# Designing a nanobody against a putative addiction module antidote protein

The target is a bacterial putative addiction module antidote protein.

Target sequence: MNKRNPAASHEAEMIKDFRSRPRRAAAYLNAALEIACEQNDPSLLLSALATVARARGMSKVARDATLQRESLHRMLSKKGNPQWRSLFRVLRALDLRPRIDAA

Starting nanobody sequence: QVQLVESGGGLVQPGGSLRLSCAASGIVDFIIPAGWYRQAPGKQRELVARSISPSNTNYADSVKGRFTISRDNDKSTVYLQMNSLKPEDTAVYYCNILALLKGTDDAEVSWGQGTQVTVSS

Predicted starting complex, target first:
């Protein structure tokens, strides 16, 4: 019986996977960024960060980034436009270190 | 390596429907995001539909209300249901996915080979 796979169930499975596999979460983020850059659509990265942040715990990430949880949720939403400083705090809270490569 | 097999293209009259399928072969745990792109003769490749997360789906304005992207995670397959087709929809359609690979910490971005959709009287 594999007929039903509601949206919440699918994302919950990914979140569980990322909790046990943090390097896999980083690989996911890098691949999402590749697509975001190619398509000039940063919302792909924001959505991926939201998933990884949920895997760590939204309240914990917000606290570690010195943000309110509501602000973190909003900045990582489809219409989010975070300031670089806020994004940098989130990356550090997730134990991520960004790199810049030439295209 | 993830291989994508696209199917479901063809010739259809205006107002008709087609359902494109893109099946990922290989050892894959998850496919997100997943998207469909198209390229008509003399034009740049453009986004048609993309599923970023279960609740976050984007459509090109020209296809909103007519096309629906969906997926079957058990089959590692992404679909594009195309209704009310118009001659302007004629193009080669390409599937693009981000796959999380089973058994490793790797992720891979893959493109299909393309499937032709022709809408003509």
């Amino acid at each position: 019986m594999n007929k039903r796979n509601p949206a919440a169930s699918h994302e919950a499975e990914m979140i569980k996977d990322f909790r046990s596999r943090p390097r896999r979460a980083a690989a996911y983020l890098n691949a999402a960024l590749e697509i975001a850059c190619e398509q000039n659509d940063p919302s792909l990265l924001l959505s991926a960060l939201a998933t990884v942040a949920r895997a760590r715990g939204m309240s914990k990430v917000a606290r570690d980034a010195t943000l309110q949880r509501e602000s973190l949720h909003r900045m990582l939403s489809k219409k989010g436009n975070p300031q670089w400083r806020s994004l940098f705090r989130v990356l550090r809270a997730l134990d991520l270190r960004p790199r810049i490569d030439a295209a | 390596q993830v291989q994508l097999v696209e199917s479901g293209g063809g010739l259809v009259q205006p107002g008709g429907s087609l359902r494109l399928s893109c099946a990922a072969s290989g050892i894959v745990d998850f496919i997100i995001p997943a998207g469909w792109y198209r390229q008509a003769p003399g034009k740049q490749r453009e986004l048609v539909a993309r599923s970023i997360s279960p609740s976050n789906t984007n459509y090109a304005d020209s296809v909103k209300g007519r096309f629906t992207i969906s997926r079957d995670n058990d089959k590692s397959t992404v679909y594009l249901q195309m209704n009310s087709l118009k001659p302007e929809d004629t193009a080669v359609y390409y599937c693009n996915i981000l796959a999380l690979l089973k058994g490793t910490d790797d992720a891979e971005v893959s493109w299909g080979q393309g499937t032709q959709v022709t809408v003509s009287s």

All structures and outcomes here are computed predictions, not assay measurements.

## Variant 1

Q: What is the expected effect of the binder mutations p.Leu100Glu + p.Ala107Tyr on binding?

A: They are expected to diminish it greatly, so the starting design remains the reference, meaning the best so far. Its CDR3 rests Leu100 against target Phe18 and Tyr28, and Ala107 against target Ala27. The variant cannot be placed reliably; buried charge or added bulk may be responsible.

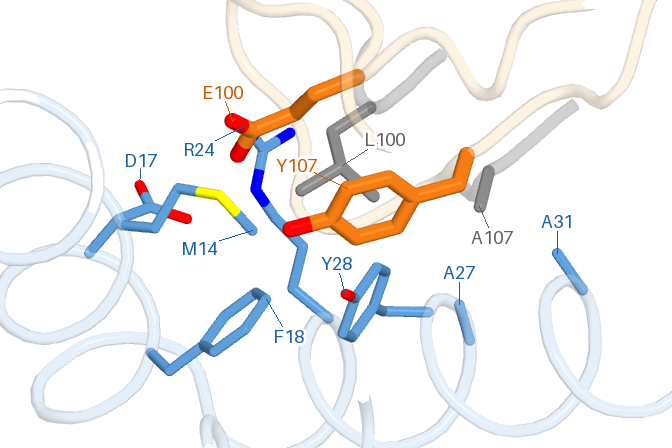
p.Leu100Glu + p.Ala107Tyr overlaid on the reference pose, with old side chains gray, new ones orange, and target residues, including Phe18, Ala27 and Tyr28, blue. Each close-up shows one of several predicted models, with close polar atoms joined by dashes; a bond that most other predictions lack is treated as absent in the text.

## Variant 2

Q: True or false: with p.Leu98Glu + p.Leu101Val, predicted binding falls below that of the reference.

A: True, it is predicted to bind far less well. In the reference CDR3, Leu98 nestles among target Tyr28, Ala31, Ala32 and Ile35, while Leu101 makes a backbone hydrogen bond to target Arg24. No dependable pose emerges, plausibly because glutamate suits that nonpolar patch poorly.

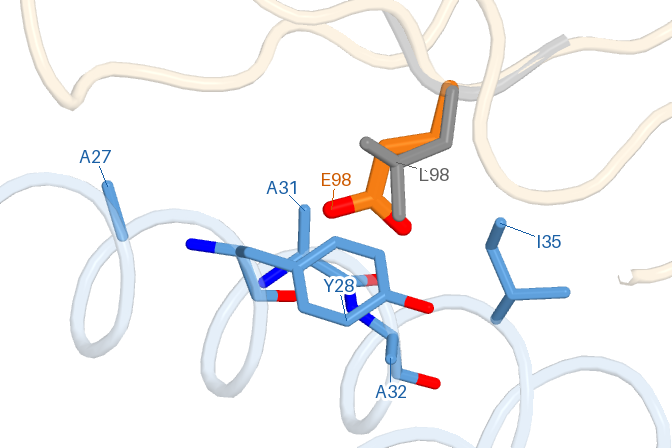
p.Leu98Glu overlaid on the reference pose near target Tyr28, Ala31, Ala32 and Ile35.

## Variant 3

Q: Is predicted binding better after p.Asp29Gly, or not?

A: Not better; it is predicted to be worse. CDR1 Asp29 forms a salt bridge with target Arg24, whereas glycine only grazes target His10. The bridge seems to outweigh repulsion from nearby target Asp17, though glycine may also loosen the loop.

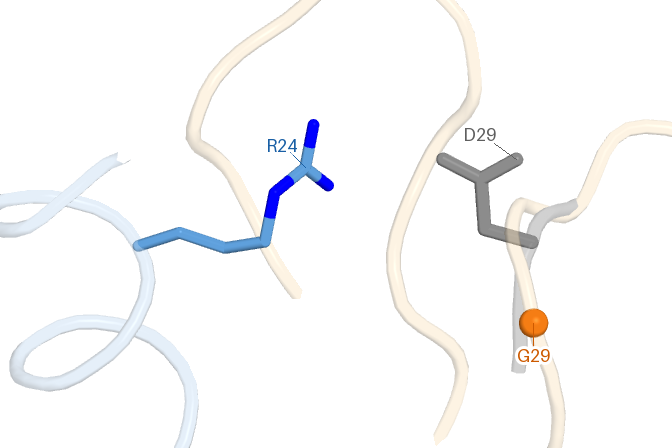
p.Asp29Gly beside target Arg24.

## Variant 4

Q: Does p.Asp105Tyr + p.Val109Glu reduce modelled binding?

A: Yes, modelled binding drops sharply. In the reference CDR3, Asp105 pairs with target Arg21 and lies against target Arg23 and Arg24; binder Val109 covers target Ala31 and Ile35. The variant's placement is uncertain. Removing an acid from basic surroundings and adding one to nonpolar surroundings could both hurt.

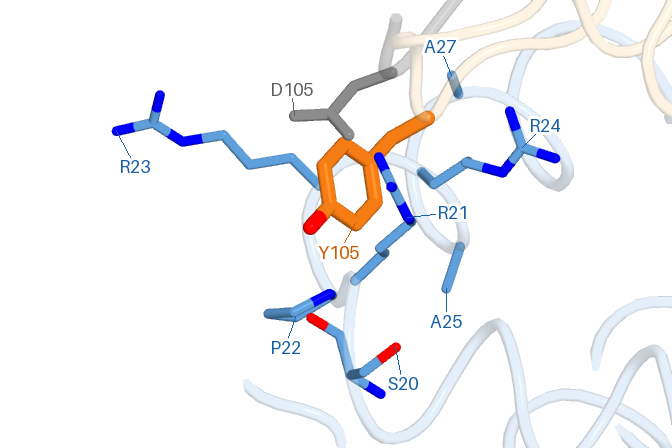
p.Asp105Tyr overlaid on the reference pose near target Arg21, Arg23 and Arg24.

## Variant 5

Q: How does p.Asp29Glu + p.Val109Ile alter the predicted interaction?

A: The predicted interaction is enhanced, and this becomes the reference. Binder Glu29 keeps the salt bridge to target Arg24. Binder Ile109 retains valine's contacts with target Ala31 and Ile35 and also reaches target Glu34. Preserving the chemistry while extending its reach may help, but neither mutation is tested alone.

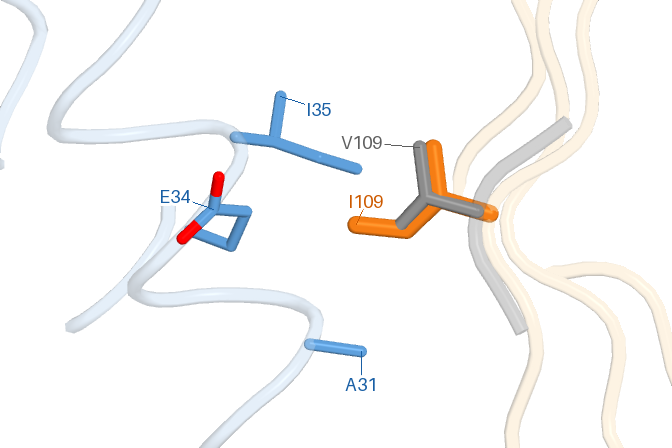
p.Val109Ile beside target Ala31, Glu34 and Ile35.

## Variant 6

Q: Would p.Phe30Arg + p.Pro33Tyr + p.Asn56Asp be expected to bind less well than the reference?

A: No, it is expected to bind about as well, and the reference stays. In CDR1, Phe30 spans target His10, Glu13, Met14 and Asp17; arginine keeps only Glu13. Binder Tyr33 retains proline's contact with target Ile35 and adds a hydrogen bond to target Gln39. In CDR2, Asp56 turns a faint contact with target Lys78 into a salt bridge. Gains and losses may cancel.

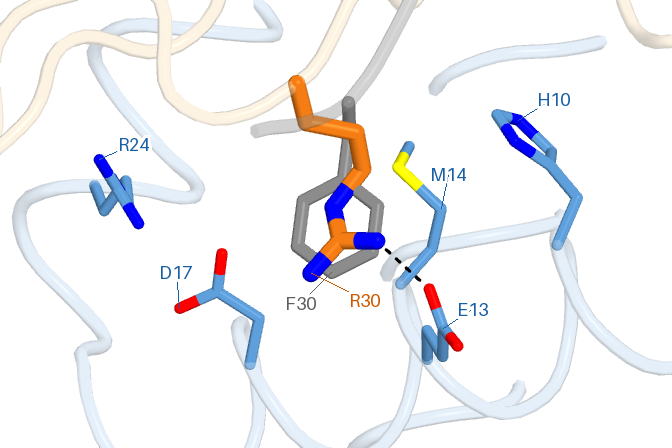
p.Phe30Arg beside target His10, Glu13, Met14 and Asp17.

## Variant 7

Q: What is the expected effect of p.Ile32Ala + p.Ser53Thr + p.Ser55Gly?

A: Binding is expected to improve, and all three mutations enter the reference. CDR1 Ala32 keeps isoleucine's contact with target Tyr28 but gives up target Met14. In CDR2, Thr53 settles against target Glu11, which serine only brushes, while position 55 makes no lasting contact either way. Binder Glu29 also gains a salt bridge to target Arg21. The loops may fit better, though no single mutation can be credited.

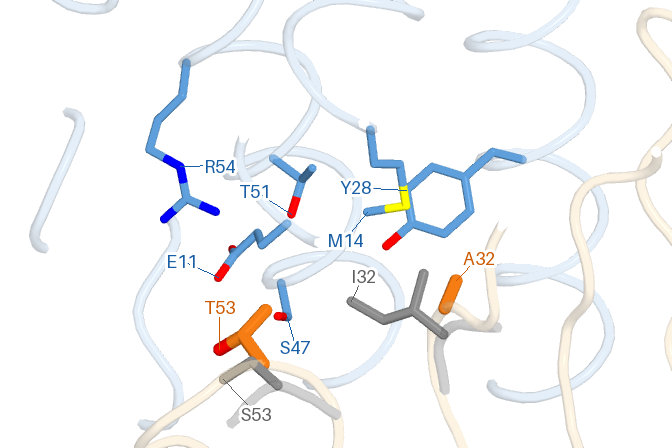
p.Ile32Ala + p.Ser53Thr near target Glu11, Met14 and Tyr28.

## Variant 8

Q: True or false: with p.Asn56Met + p.Leu100Phe, predicted binding falls below that of the reference.

A: True, predicted binding is much weaker. Binder Met56 touches target Ser47 without asparagine's hydrogen bond. Binder Phe100 keeps leucine's contacts with target Phe18, Arg24 and Tyr28 but loses Met14. The binder shifts, perhaps to accommodate the ring, and its Arg50 loses a salt bridge to target Asp41.

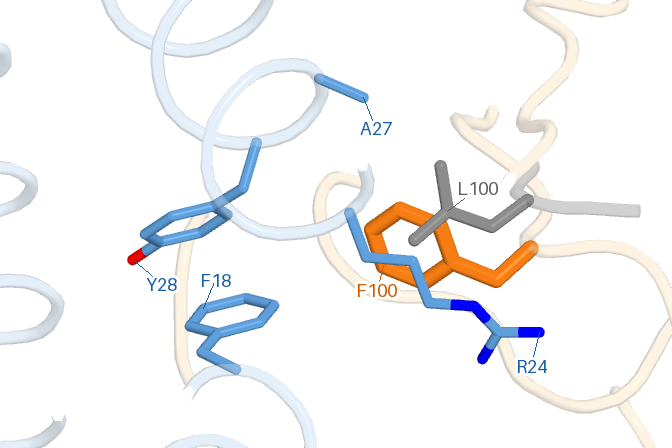
p.Leu100Phe near target Phe18, Arg24 and Tyr28, with the reference overlaid on the new pose.

## Variant 9

Q: Is predicted binding better after p.Arg50Tyr + p.Asp105Leu, or not?

A: Not better; the prediction is far worse. In the reference, CDR2 Arg50 pairs with target Asp41 and leans on target Leu44, while binder Asp105 adjoins target Arg23 and Arg24. Both mutations remove complementary charges, a plausible cause, although there is no trustworthy pose to inspect.

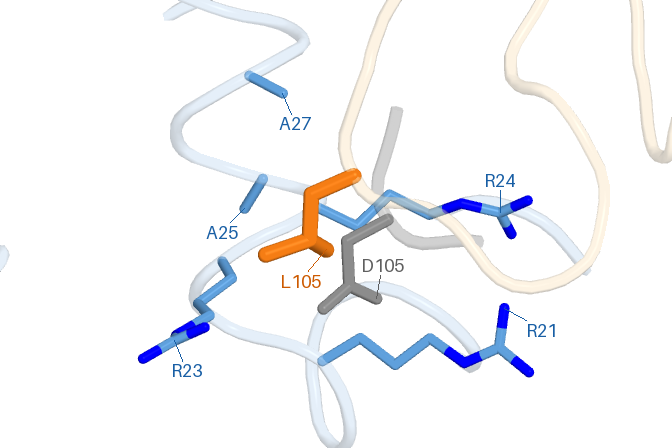
p.Asp105Leu overlaid on the reference pose near target Arg21, Arg23 and Arg24.

## Variant 10

Q: Does p.Ile31Ala + p.Arg50Lys + p.Leu101Phe reduce modelled binding?

A: Yes, modelled binding falls steeply. In the reference, binder Ile31 and Leu101 make backbone hydrogen bonds to target His10 and Arg24, respectively. Lysine keeps binder Arg50's charge but may not reproduce its geometry against target Asp41. With three mutations and no reliable placement, the cause stays open.

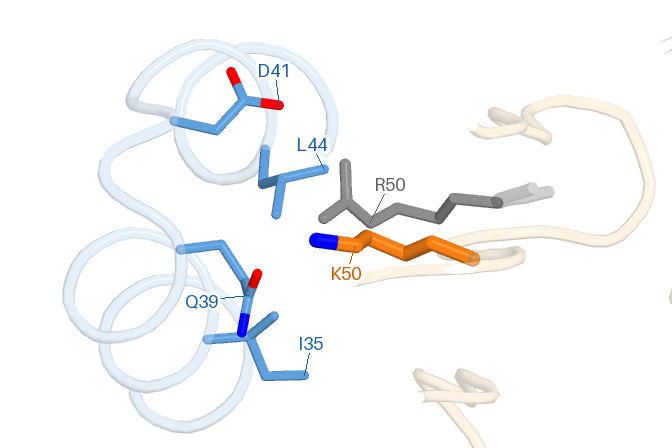
p.Arg50Lys near target Gln39, Asp41 and Leu44.

## Variant 11

Q: How does p.Glu29His + p.Arg50Ser + p.Asp105Tyr alter the predicted interaction?

A: The predicted interaction is greatly diminished. Each replaced binder residue faces opposite charge on the target: Glu29 meets Arg21 and Arg24, Arg50 meets Asp41, and Asp105 adjoins Arg23 and Arg24. Losing this charge matching may explain why no convincing pose is found.

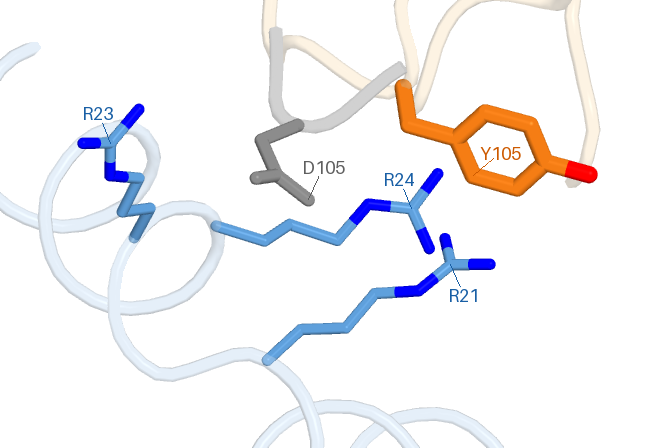
p.Asp105Tyr overlaid on the reference pose beside target Arg21, Arg23 and Arg24.

## Variant 12

Q: Would p.Asn56His + p.Asp105Ser be expected to bind less well than the reference?

A: Yes, it is expected to bind far less well. Binder His56 trades a hydrogen bond with target Ser47 for contact with target Ser43 and Lys78. Binder Ser105 still touches target Arg23 and Arg24 but lacks aspartate's charge, which may matter even without a direct salt bridge. Binder Thr53 also loses its packing against target Glu11.

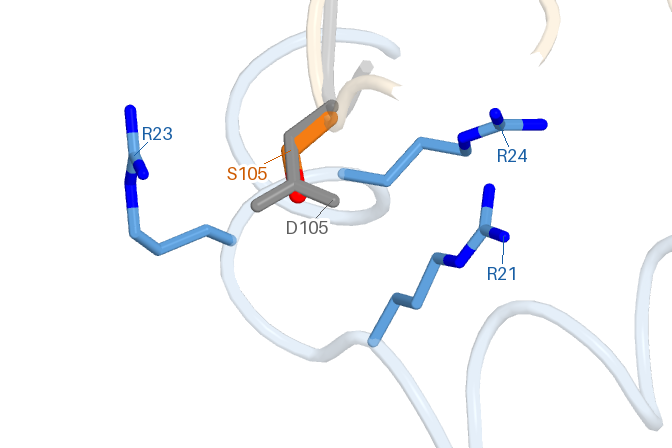
p.Asp105Ser beside target Arg21, Arg23 and Arg24.

## Variant 13

Q: What is the expected effect of p.Leu98Val?

A: It is expected to diminish binding. Binder Leu98 reaches target Tyr28, Ala31, Ala32 and Ile35; the shorter valine reaches only Ala31. Binder Ala32 and Pro33 also lose their packing against target Tyr28. Being nonpolar is apparently not enough here: length and shape matter too.

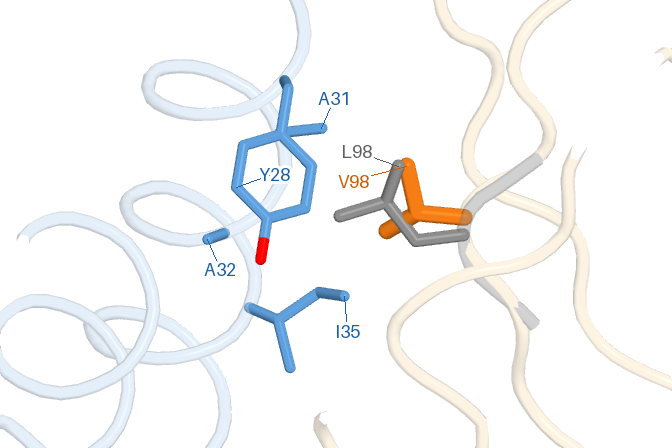
p.Leu98Val beside target Tyr28, Ala31, Ala32 and Ile35.

## Variant 14

Q: True or false: with p.Pro54Thr + p.Asn58Gly + p.Thr104Ile, predicted binding falls below that of the reference.

A: True, it is predicted to bind less well. In CDR2, Gly58 loses asparagine's hydrogen bond to target Lys78, while Thr54, like proline, skims target Glu11. CDR3 Ile104 preserves the backbone hydrogen bond to target Arg24. The lost bond or a floppier CDR2 could be responsible.

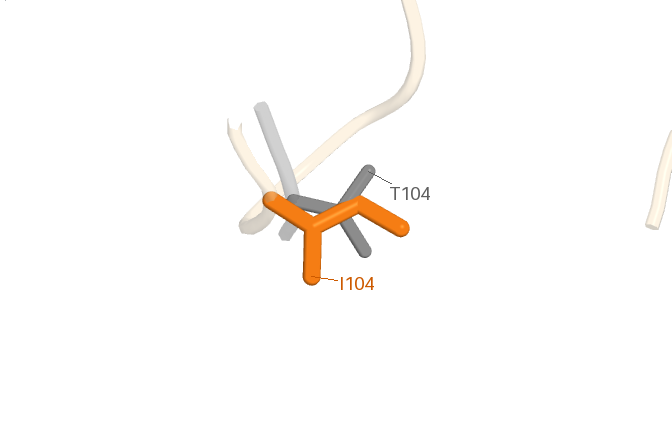
p.Thr104Ile, with no target residue near enough to draw.

## Variant 15

Q: Is predicted binding better after p.Phe30Ala + p.Pro54Lys + p.Leu98Tyr, or not?

A: Not better; it is predicted to be much worse. In the reference, binder Phe30 covers the target helix around Met14, binder Pro54 grazes target Glu11, and binder Leu98 fits between target Tyr28 and Ile35. The variant's pose is unresolved, but alanine may leave a gap and tyrosine may crowd its neighbours.

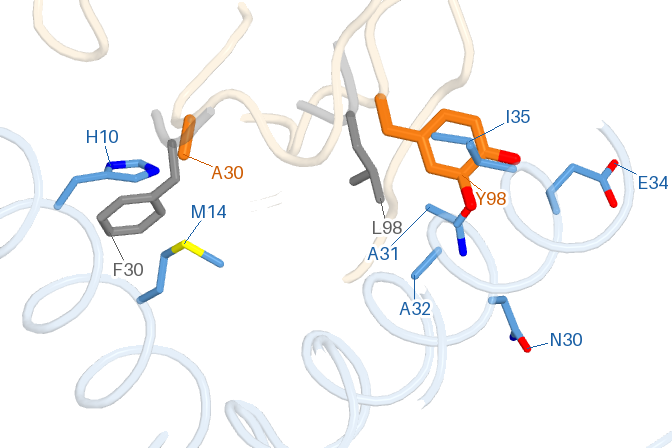
p.Phe30Ala + p.Leu98Tyr overlaid on the reference pose near target His10, Met14, Ala31 and Ile35.

## Variant 16

Q: Does p.Thr53Arg + p.Leu101Tyr reduce modelled binding?

A: Yes, it greatly reduces modelled binding. Binder Arg53 keeps threonine's contact with target Glu11 and adds a salt bridge there, but approaches the positive target Arg54. Binder Tyr101 retains the backbone hydrogen bond to target Arg24. Repulsion or bulk may outweigh the new bridge; the contacts do not settle it.

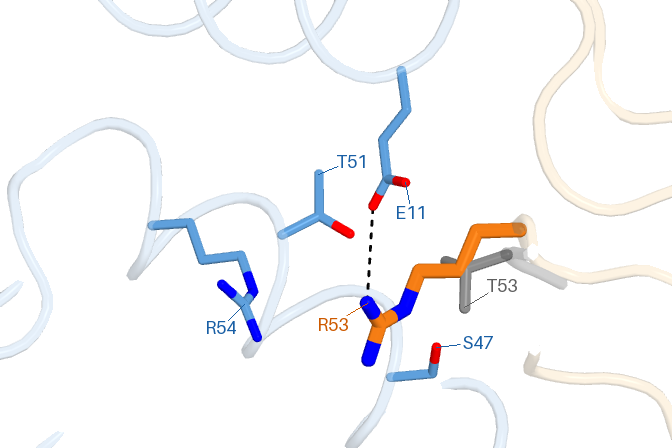
p.Thr53Arg near target Glu11 and Arg54.

## Variant 17

Q: How does p.Pro33Ile alter the predicted interaction?

A: The predicted interaction is greatly enhanced, and this becomes the reference. CDR1 Ile33 keeps proline's contact with target Tyr28 and extends to target Leu44, while binder Thr53 gains target Met14. Fuller nonpolar packing seems to outweigh losses elsewhere, including binder Glu29's salt bridge to target Arg21.

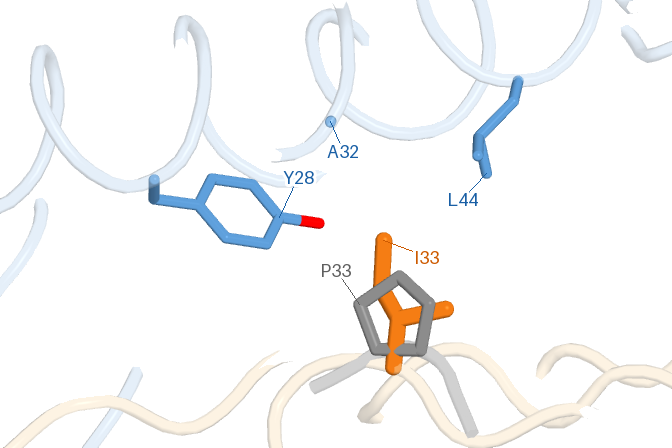
p.Pro33Ile beside target Tyr28, Ala32 and Leu44.

## Variant 18

Q: Would p.Ile33Lys be expected to bind less well than the reference?

A: Yes, expected binding is far weaker. Binder Lys33 abandons target Tyr28 and Leu44, instead touching target Ala31 and pairing with target Glu34. The salt bridge apparently cannot replace isoleucine's nonpolar packing.

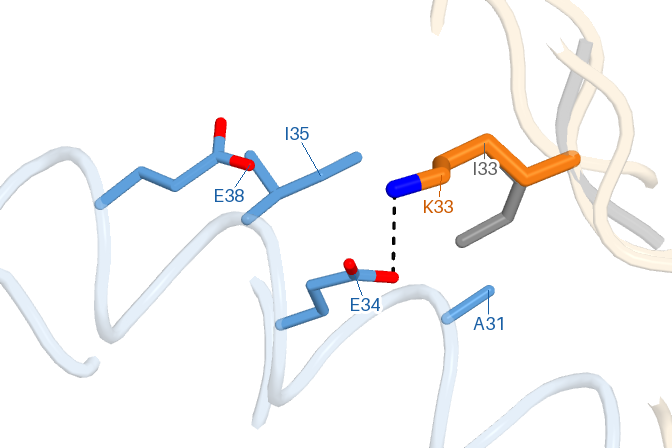
p.Ile33Lys near target Ala31 and Glu34, with the reference overlaid on the new pose.

## What the predictions favor

The best design is variant 17, predicted to bind far better than the start. It carries p.Asp29Glu + p.Ile32Ala + p.Pro33Ile + p.Ser53Thr + p.Ser55Gly + p.Val109Ile.

Final sequence: QVQLVESGGGLVQPGGSLRLSCAASGIVEFIAIAGWYRQAPGKQRELVARSITPGNTNYADSVKGRFTISRDNDKSTVYLQMNSLKPEDTAVYYCNILALLKGTDDAEISWGQGTQVTVSS

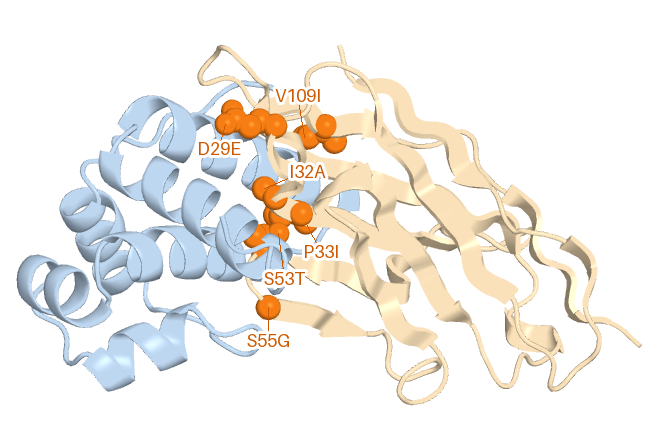
The final complex, with the target pale blue, the binder pale orange and side chains that differ from the start as orange spheres.

The predictions favor an aliphatic centre: binder Ile33, Leu98, Leu100 and Ile109 against target Phe18, Tyr28, Ala31, Ile35 and Leu44. Single mutations support Ile33 and Leu98 most directly. Nearby, binder Phe30 and Thr53 cover the target helix around Met14.

Around this centre, they favor matched charges: acids at binder positions 29 and 105 facing target Arg21, Arg23 and Arg24, and binder Arg50 facing target Asp41. The evidence for positions 50 and 105 comes only from combined mutations.

They disfavor charge in the nonpolar centre, a shorter side chain at binder position 98, and loss of the matched charges. Aromatic rings at binder positions 98, 100 and 101 also fare poorly, though always alongside other mutations. A new salt bridge is not worth pursuing in these models if it costs central packing.